A nanobody against a putative MobA-like protein from Beggiatoa

Target, a putative MobA-like protein from Beggiatoa: MHITGILLAAGQSQRFGSPKLRHILPQQQLPLILASAQILQPWVKQLLVVVRPDDIELQRLLTIAGYTYVICEASTLGMGHSLACGVQASATADAWLVALADMPFIQAQTIQRLVTHLENGVALVAPYYRGKRGHPVGFAHQFYTPLSQLTGDSGARAIIEAHITTLLPLHGDDKGILQDIDTIDDLPPA

Starting nanobody, numbered sequentially rather than by an antibody scheme: QVQLVESGGGSVQPGGSLRLSCVVSGYTSGINGEGWFRQVPGKGLEWVSGIIRSDGDTYYADSVKGRFTISQDNAKNTVYLQMNSLKPEDTAMYYCAAFIREEGYNIIRAYWGKGTQVTVSS

Structure prediction before any mutation:
């Protein structure tokens, strides 16, 4: 089974005050984007990082770090456009694992569980921590058309909610599925 | 078809030097950059060094700075890794990668070689 990871990295860093995705995380000793990418990379057939066209330094970092990336011209119009770009670039995938680039704390066990269920034919799967749905979210190929047609800024939320009775919730203890870095105060201490 | 062929690996004693080469062929669009990676059995892939073709900027992992030098020869479509002052912990399979824009799309895809073994031991 060919599972493609999509790492959404086309957002702006307005509230962070600097290029968030290139900020070095002190414990991992890696830029934020690379810490997020390395959690996913071992578990997927390919990983596509979706970037905006004007983020030349991020594109350069991804090149030297060995990651394939998709330059999404429409990404400034919202996260739905970014996700559609990644899905369209991987139309032959059997499933997608959709993740956010600012979430470096997800445990590898969580990724492994998501991939295992996709490989077993689950159509829609997401991790849960204390009753709250987190990231990444797994989509089987039957979601190609609605994912590839996404617009706006809400990402895949409407698709997930329209298919909530199909969703397999994976309950566990990984709070990292809810932890993003949005401001400099979200960083762990040195 | 894009092909990457590494060469120059082998066995060397600690403190020795090796020069790795990677020839890239079969591409139809320009190469955006190249890199070297390594893998010890039972561990994940580790980035070693990278070079950006447009301006020649080079980057190194902290573990190899000052000992390794990446360079390129655009006329021969070859990227090199000069490895000096080698240590036993540098023992690994070394892979080159090239980052190529896919024709007609906005995808910069990483392509990988099959690797060349470097062994540093007494």
């Amino acid at each position: 089974m060919h599972i493609t990871g999509i790492l959404l990295a086309a957002g702006q860093s307005q509230r962070f005050g600097s290029p968030k995705l290139r900020h070095i995380l002190p414990q991992q000793q890696l830029p934020l984007i690379l810490a997020s990418a390395q959690i996913l990379q071992p578990w997927v057939k390919q990983l596509l990082v979706v970037v905006r066209p004007d983020d030349i330094e991020l594109q350069r970092l991804l090149t030297i770090a060995g990651y394939t990336y998709v330059i999404c011209e429409a990404s400034t119009l919202g996260m739905g456009h970014s996700l559609a770009c990644g899905v369209q670039a991987s139309a032959t995938a059997d499933a997608w694992l959709v993740a956010l680039a600012d979430m470096p704390f997800i445990q590898a066990q969580t990724i492994q569980r998501l991939v295992t269920h996709l490989e077993n034919g689950v159509a829609l799967v997401a991790p849960y921590y204390r009753g709250k749905r987190g990231h990444p979210v797994g989509f089987a190929h039957q979601f190609y058309t609605p994912l590839s047609q996404l617009t706006g800024d809400s990402g895949a939320r409407a698709i997930i909610e329209a298919h909530i009775t199909t969703l397999l919730p994976l309950h566990g203890d990984d709070k990292g599925i809810l932890q993003d870095i949005d401001t400099i105060d979200d960083l762990p201490p040195a | 078809q894009v092909q990457l062929v590494e060469s120059g690996g082998g066995s060397v004693q600690p403190g020795g030097s090796l020069r790795l080469s990677c020839v890239v062929s079969g591409y139809t669009s320009g190469i955006n950059g190249e890199g070297w990676f390594r893998q010890v059995p039972g561990k994940g892939l580790e980035w070693v060094s990278g070079i950006i073709r447009s301006d020649g900027d080079t980057y190194y992992a902290d573990s190899v700075k000052g000992r390794f030098t990446i360079s390129q020869d655009n006329a021969k479509n070859t990227v090199y890794l000069q490895m000096n002052s080698l240590k036993p912990e540098d023992t690994a399979m070394y892979y080159c990668a090239a980052f190529i824009r896919e024709e007609g799309y906005n995808i910069i895809r990483a392509y990988w070689g099959k690797g060349t073994q470097v062994t540093v031991s007494s």

Every structure and outcome here comes from prediction, and nothing has been measured.

Relative to the starting binder, p.Ile108Val with p.Ala110Pro is predicted to be beneficial for binding. Both sit in CDR3. Val108 keeps isoleucine's backbone hydrogen bond and packing with target Tyr69. Pro110 trades alanine's backbone hydrogen bond to target Thr68 for packing against it, and its ring may stiffen the loop. Both edits are carried forward.

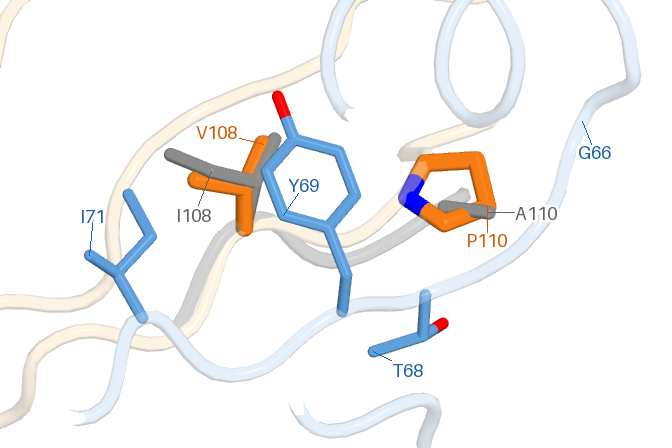
The p.Ile108Val and p.Ala110Pro edits near target Thr68 and Tyr69, with old side chains gray, new ones orange and target residues blue. Throughout, dashed lines are the polar contacts of just the one model drawn; the description keeps to bonds found in a majority of the models.

Following p.Asn106Tyr and p.Ile107Leu in CDR3, predicted binding is reduced. Tyr106 preserves asparagine's backbone pairing and packing with target Ile71. However, Ile107 rests against target Thr68 and Val70, whereas leucine reaches only Thr68, and binder Arg109 loses its hydrogen bond to target Gln46. These losses may explain the decline, and the pair is dropped.

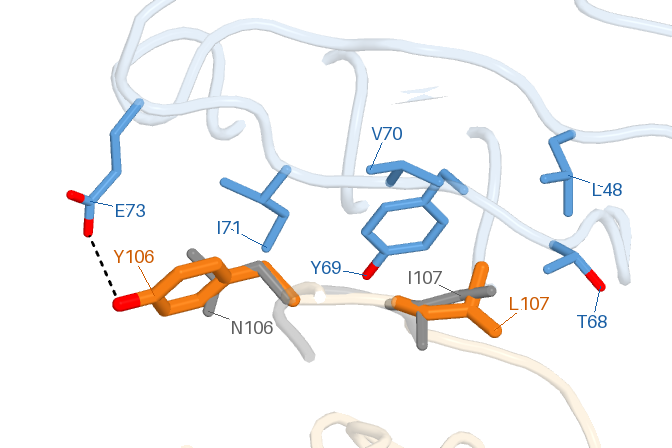
The p.Asn106Tyr and p.Ile107Leu edits beside target Thr68 through Ile71.

Against the running best, p.Asn106Tyr with p.Arg109Leu is predicted to make a far poorer binder. The complex cannot be modelled reliably, so the new contacts are unknown. Leucine cannot supply the side-chain hydrogen bond that Arg109 offers target Gln46. Since Tyr106 still allows a defined complex in the preceding design, suspicion falls on Leu109 or the combination. Neither edit is kept.

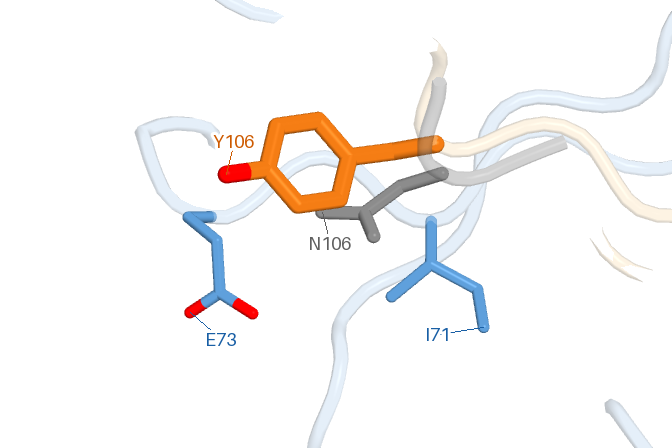
The p.Asn106Tyr edit with target Ile71 and Glu73.

One would expect the p.Asn32Gln variant to bind about as tightly as the running best. In CDR1, Asn32 hydrogen-bonds to target Tyr69, while the longer glutamine finds no lasting partner. That bond appears dispensable, and the running best stands.

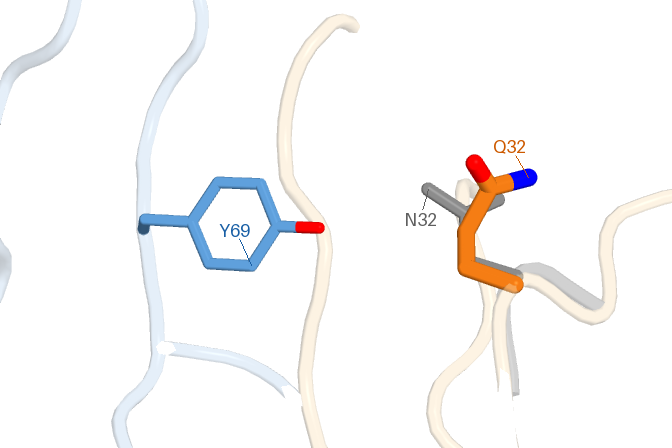
The p.Asn32Gln edit near target Tyr69.

For p.Asn32Arg with p.Glu34Tyr, both in CDR1, the model expects binding to rise. Arg32 gives up the bond to target Tyr69 and only grazes that residue, Gln59, Thr63 and Ile71. Binder position 34 has no persistent contact before or after. Elsewhere, binder Ile52 gains packing against target Ile64, while binder Phe37, Tyr59 and Pro110 lose contacts with target Gly66, Arg60 and Thr68, respectively. The contacts do not explain the gain, but both edits enter the running best.

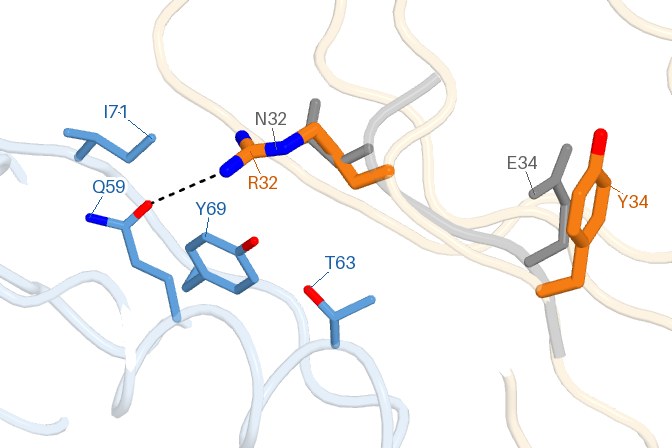
The p.Asn32Arg and p.Glu34Tyr edits with target Gln59, Thr63, Tyr69 and Ile71.

In terms of predicted binding, p.Arg32Phe with p.Val108Pro makes the binder far inferior to the running best. The binder shifts on the target: Phe32 lies against target Arg60 and Thr63, and Pro108 meets Thr63 instead of pairing with Tyr69. Binder Asn106 also loses its hold on target Ile71, despite new framework packing elsewhere. Proline has no backbone amide hydrogen to donate, so it plausibly disrupts the pairing of CDR3 with the target strand. The pair is discarded.

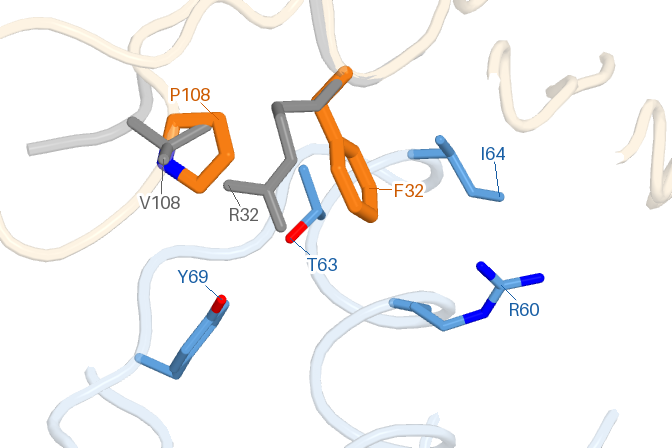
The p.Arg32Phe and p.Val108Pro edits with target Arg60, Thr63, Ile64 and Tyr69, the old binder laid onto the new pose.

Combining p.Ile51Pro with p.Arg109Leu is likely, by prediction, to be highly detrimental to binding. No dependable arrangement of the complex emerges. Ile51 in CDR2 only brushes target Ile64, but proline there could distort the binder's fold. Leu109 again removes the side chain that bonds to target Gln46 and lies against Thr68. Its recurrence suggests that Arg109 matters, without isolating the cause, and neither edit is retained.

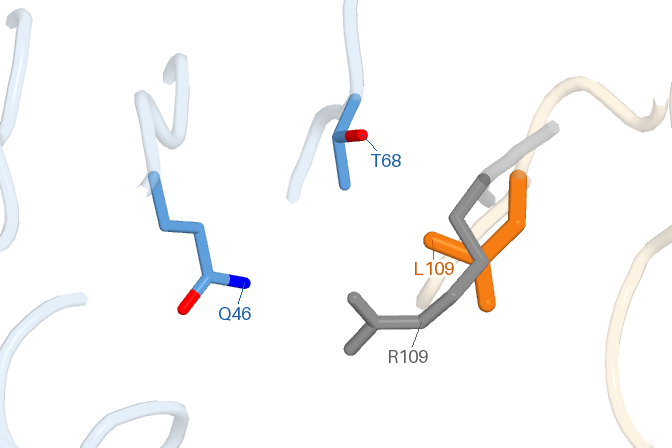
The p.Arg109Leu edit with target Gln46 and Thr68.

Following p.Gly33Ala and p.Tyr59Ile, modelled binding is sharply reduced. Binder position 33 just skims target Thr63 as either residue. In CDR2, Tyr59 lies against target Ile64, whereas isoleucine makes only a glancing contact with Arg60. Losing the ring's nonpolar cover may be costly, though alanine could also restrict a bend that glycine allows. The running best is unchanged.

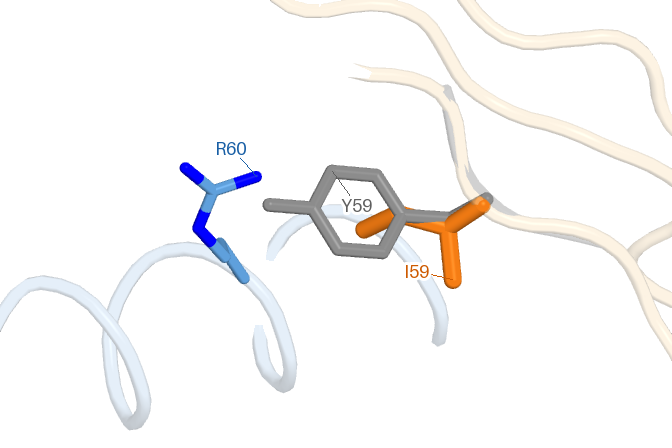
The p.Tyr59Ile edit near target Arg60, the old binder laid onto the new pose.

Against the running best, p.Asp57Arg is predicted to give a much poorer binder. Asp57 in CDR2 forms a salt bridge with target Arg60. Arginine finds another with target Glu57, but brings its positive charge close to Arg60, and binder Ile52 loses its packing against target Ile64. The new bridge apparently cannot repay replacing attraction with repulsion, so Asp57 stays.

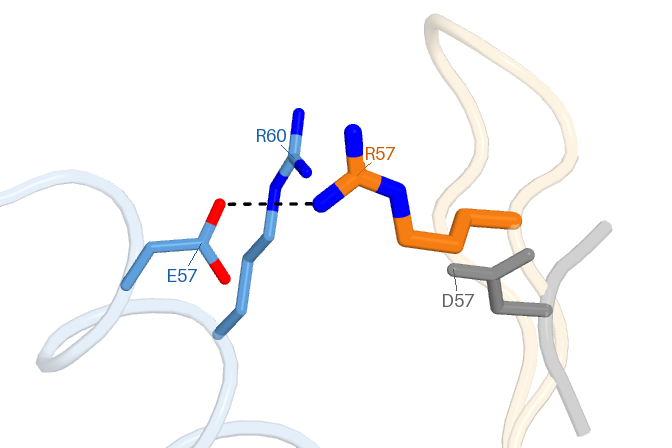
The p.Asp57Arg edit with target Glu57 and Arg60.

One would expect the p.Phe99Ala variant to bind far more tightly than the running best. Phe99 in CDR3 presses against target Thr63 and Gly66, and alanine keeps only the Thr63 contact. Other binder residues gain: Phe37 meets target Ala65, Tyr59 hydrogen-bonds to Arg60, and Pro110 settles against Gly66. The bulky ring may have kept its neighbours from seating closely against the end of the target helix. This edit is carried forward.

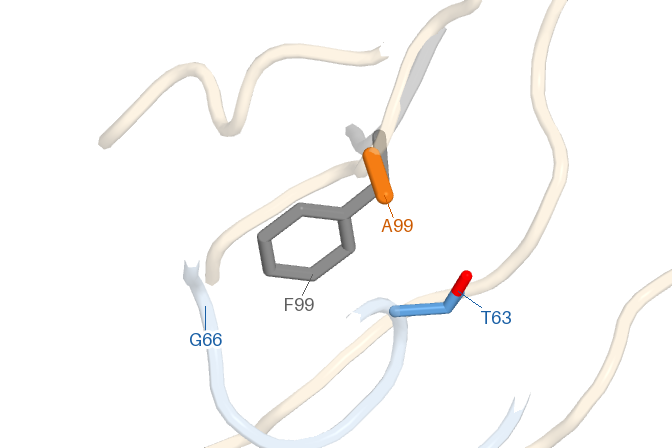
The p.Phe99Ala edit beside target Thr63 and Gly66.

For p.Arg32His with p.Gly33Leu, the model expects binding to fall steeply. Arg32 now hydrogen-bonds to target Gln59, a bond that histidine preserves while adding packing against Ile71. Leu33 lightly touches target Gln59 and Tyr69 instead of Thr63. Binder Phe37 moves from target Ala65 to Ile64, Trp47 loses its hydrogen bond to the Ile64 backbone, and Ile52 leaves Arg60. A larger residue at binder position 33 may unseat this face, although neither substitution for glycine is tested alone. Both edits are dropped.

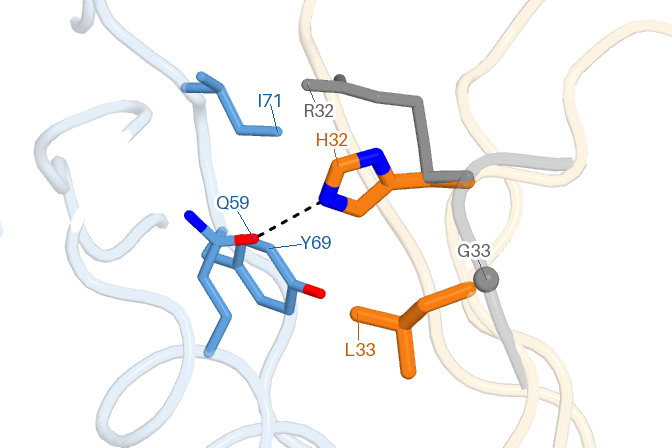
The p.Arg32His and p.Gly33Leu edits with target Gln59, Tyr69 and Ile71, the old binder laid onto the new pose.

In terms of predicted binding, p.Arg101His with p.Glu103Ser leaves the binder on par with the running best. In CDR3, position 101 only grazes target Ile71 and position 103 stays clear, both before and after. Binder Tyr105 gains packing against target Gln88 and Ala89 without evident benefit. These positions seem peripheral, and the edits are not adopted.

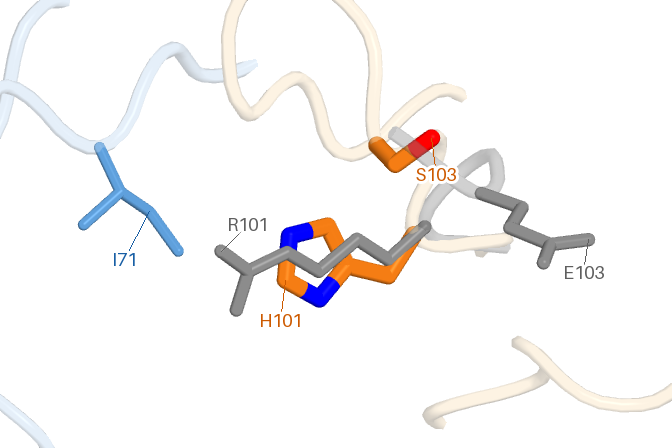
The p.Arg101His and p.Glu103Ser edits with target Ile71.

The reversion p.Val108Ile is predicted to be neutral for binding relative to the running best. Isoleucine keeps valine's backbone bond and packing with target Tyr69 and also reaches Ile71, while binder Ile107 gains contact with target Val70. Either branched side chain appears to suit the strand, hinting that Pro110 supplied the first design's gain. Val108 remains.

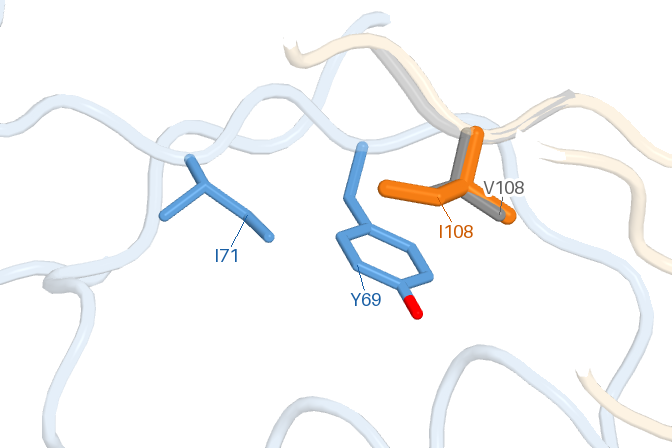
The p.Val108Ile edit beside target Tyr69 and Ile71.

Following p.Ile52Glu and p.Pro110His, predicted binding is reduced. Ile52 in CDR2 lies across target Arg60, Thr63 and Ile64, but glutamate touches only Arg60 and forms no salt bridge. His110 hydrogen-bonds to the backbone of target Thr63 and Tyr67 and retains proline's packing with Gly66 and Tyr67, exchanging Thr68 for Thr63. Lost nonpolar contact or a looser CDR3 may outweigh the new bonds, and the pair is set aside.

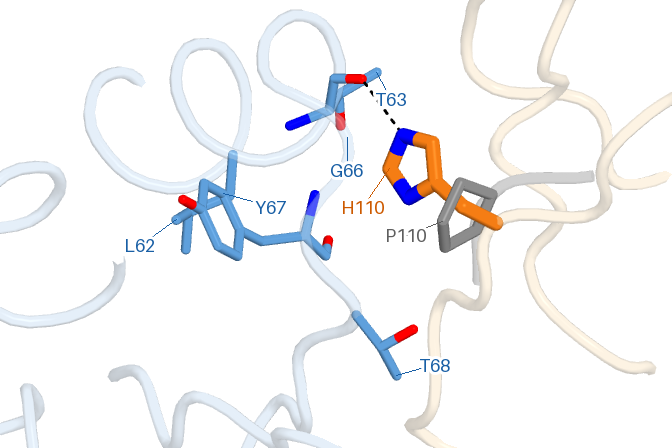
The p.Pro110His edit with target Leu62, Thr63, Gly66, Tyr67 and Thr68.

Against the running best, p.Arg32Tyr is predicted to leave binding essentially unchanged. Tyrosine loses arginine's hydrogen bond to target Gln59 and only brushes Thr63 and Tyr69. As with glutamine earlier, a hydrogen bond from binder position 32 seems to matter little. Arg32 is kept.

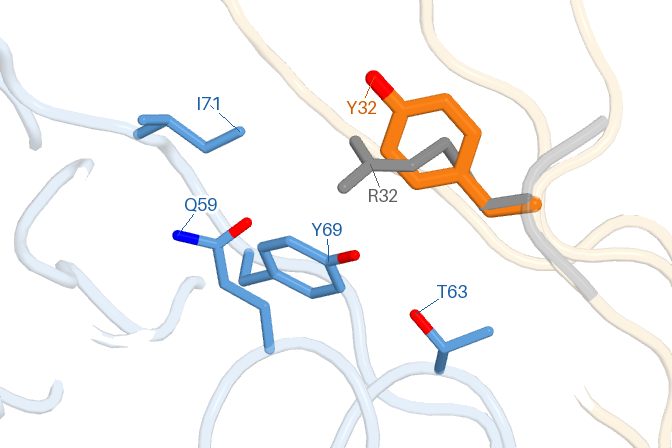
The p.Arg32Tyr edit with target Gln59, Thr63, Tyr69 and Ile71.

The best design overall carries p.Asn32Arg, p.Glu34Tyr, p.Phe99Ala, p.Ile108Val and p.Ala110Pro. Its interface is modelled with confidence, and it is predicted to bind far better than the starting nanobody.

Final sequence: QVQLVESGGGSVQPGGSLRLSCVVSGYTSGIRGYGWFRQVPGKGLEWVSGIIRSDGDTYYADSVKGRFTISQDNAKNTVYLQMNSLKPEDTAMYYCAAAIREEGYNIVRPYWGKGTQVTVSS

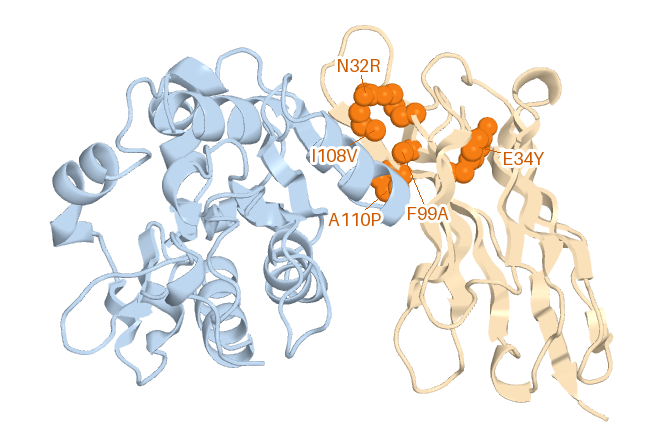
The final complex, with the target pale blue, the binder pale orange and side chains that differ from the start shown as orange spheres.

The predictions favor a binder that grips a target helix and the adjoining strand together. On the helix, target Arg60 calls for acidic partners, supplied by binder Asp55 and Asp57, and a positive charge at binder position 57 is best avoided. Target Thr63, Ile64 and Ala65 suit nonpolar and aromatic cover from binder Phe37, Trp47, Ile52 and Tyr59, with room left by a small residue at position 99 and probably by Gly33.

Along the strand, the predictions favor backbone pairing of binder positions 106 and 108 with target Ile71 and Tyr69, with valine or isoleucine at 108 rather than proline. Proline is better placed at binder position 110, against target Gly66 to Thr68. Binder Ile107 and Arg109, the latter bonding to target Gln46, are worth keeping, though the evidence comes from paired edits. Binder positions 32, 101 and 103 appear more tolerant, and added contacts alone do not ensure better predicted binding.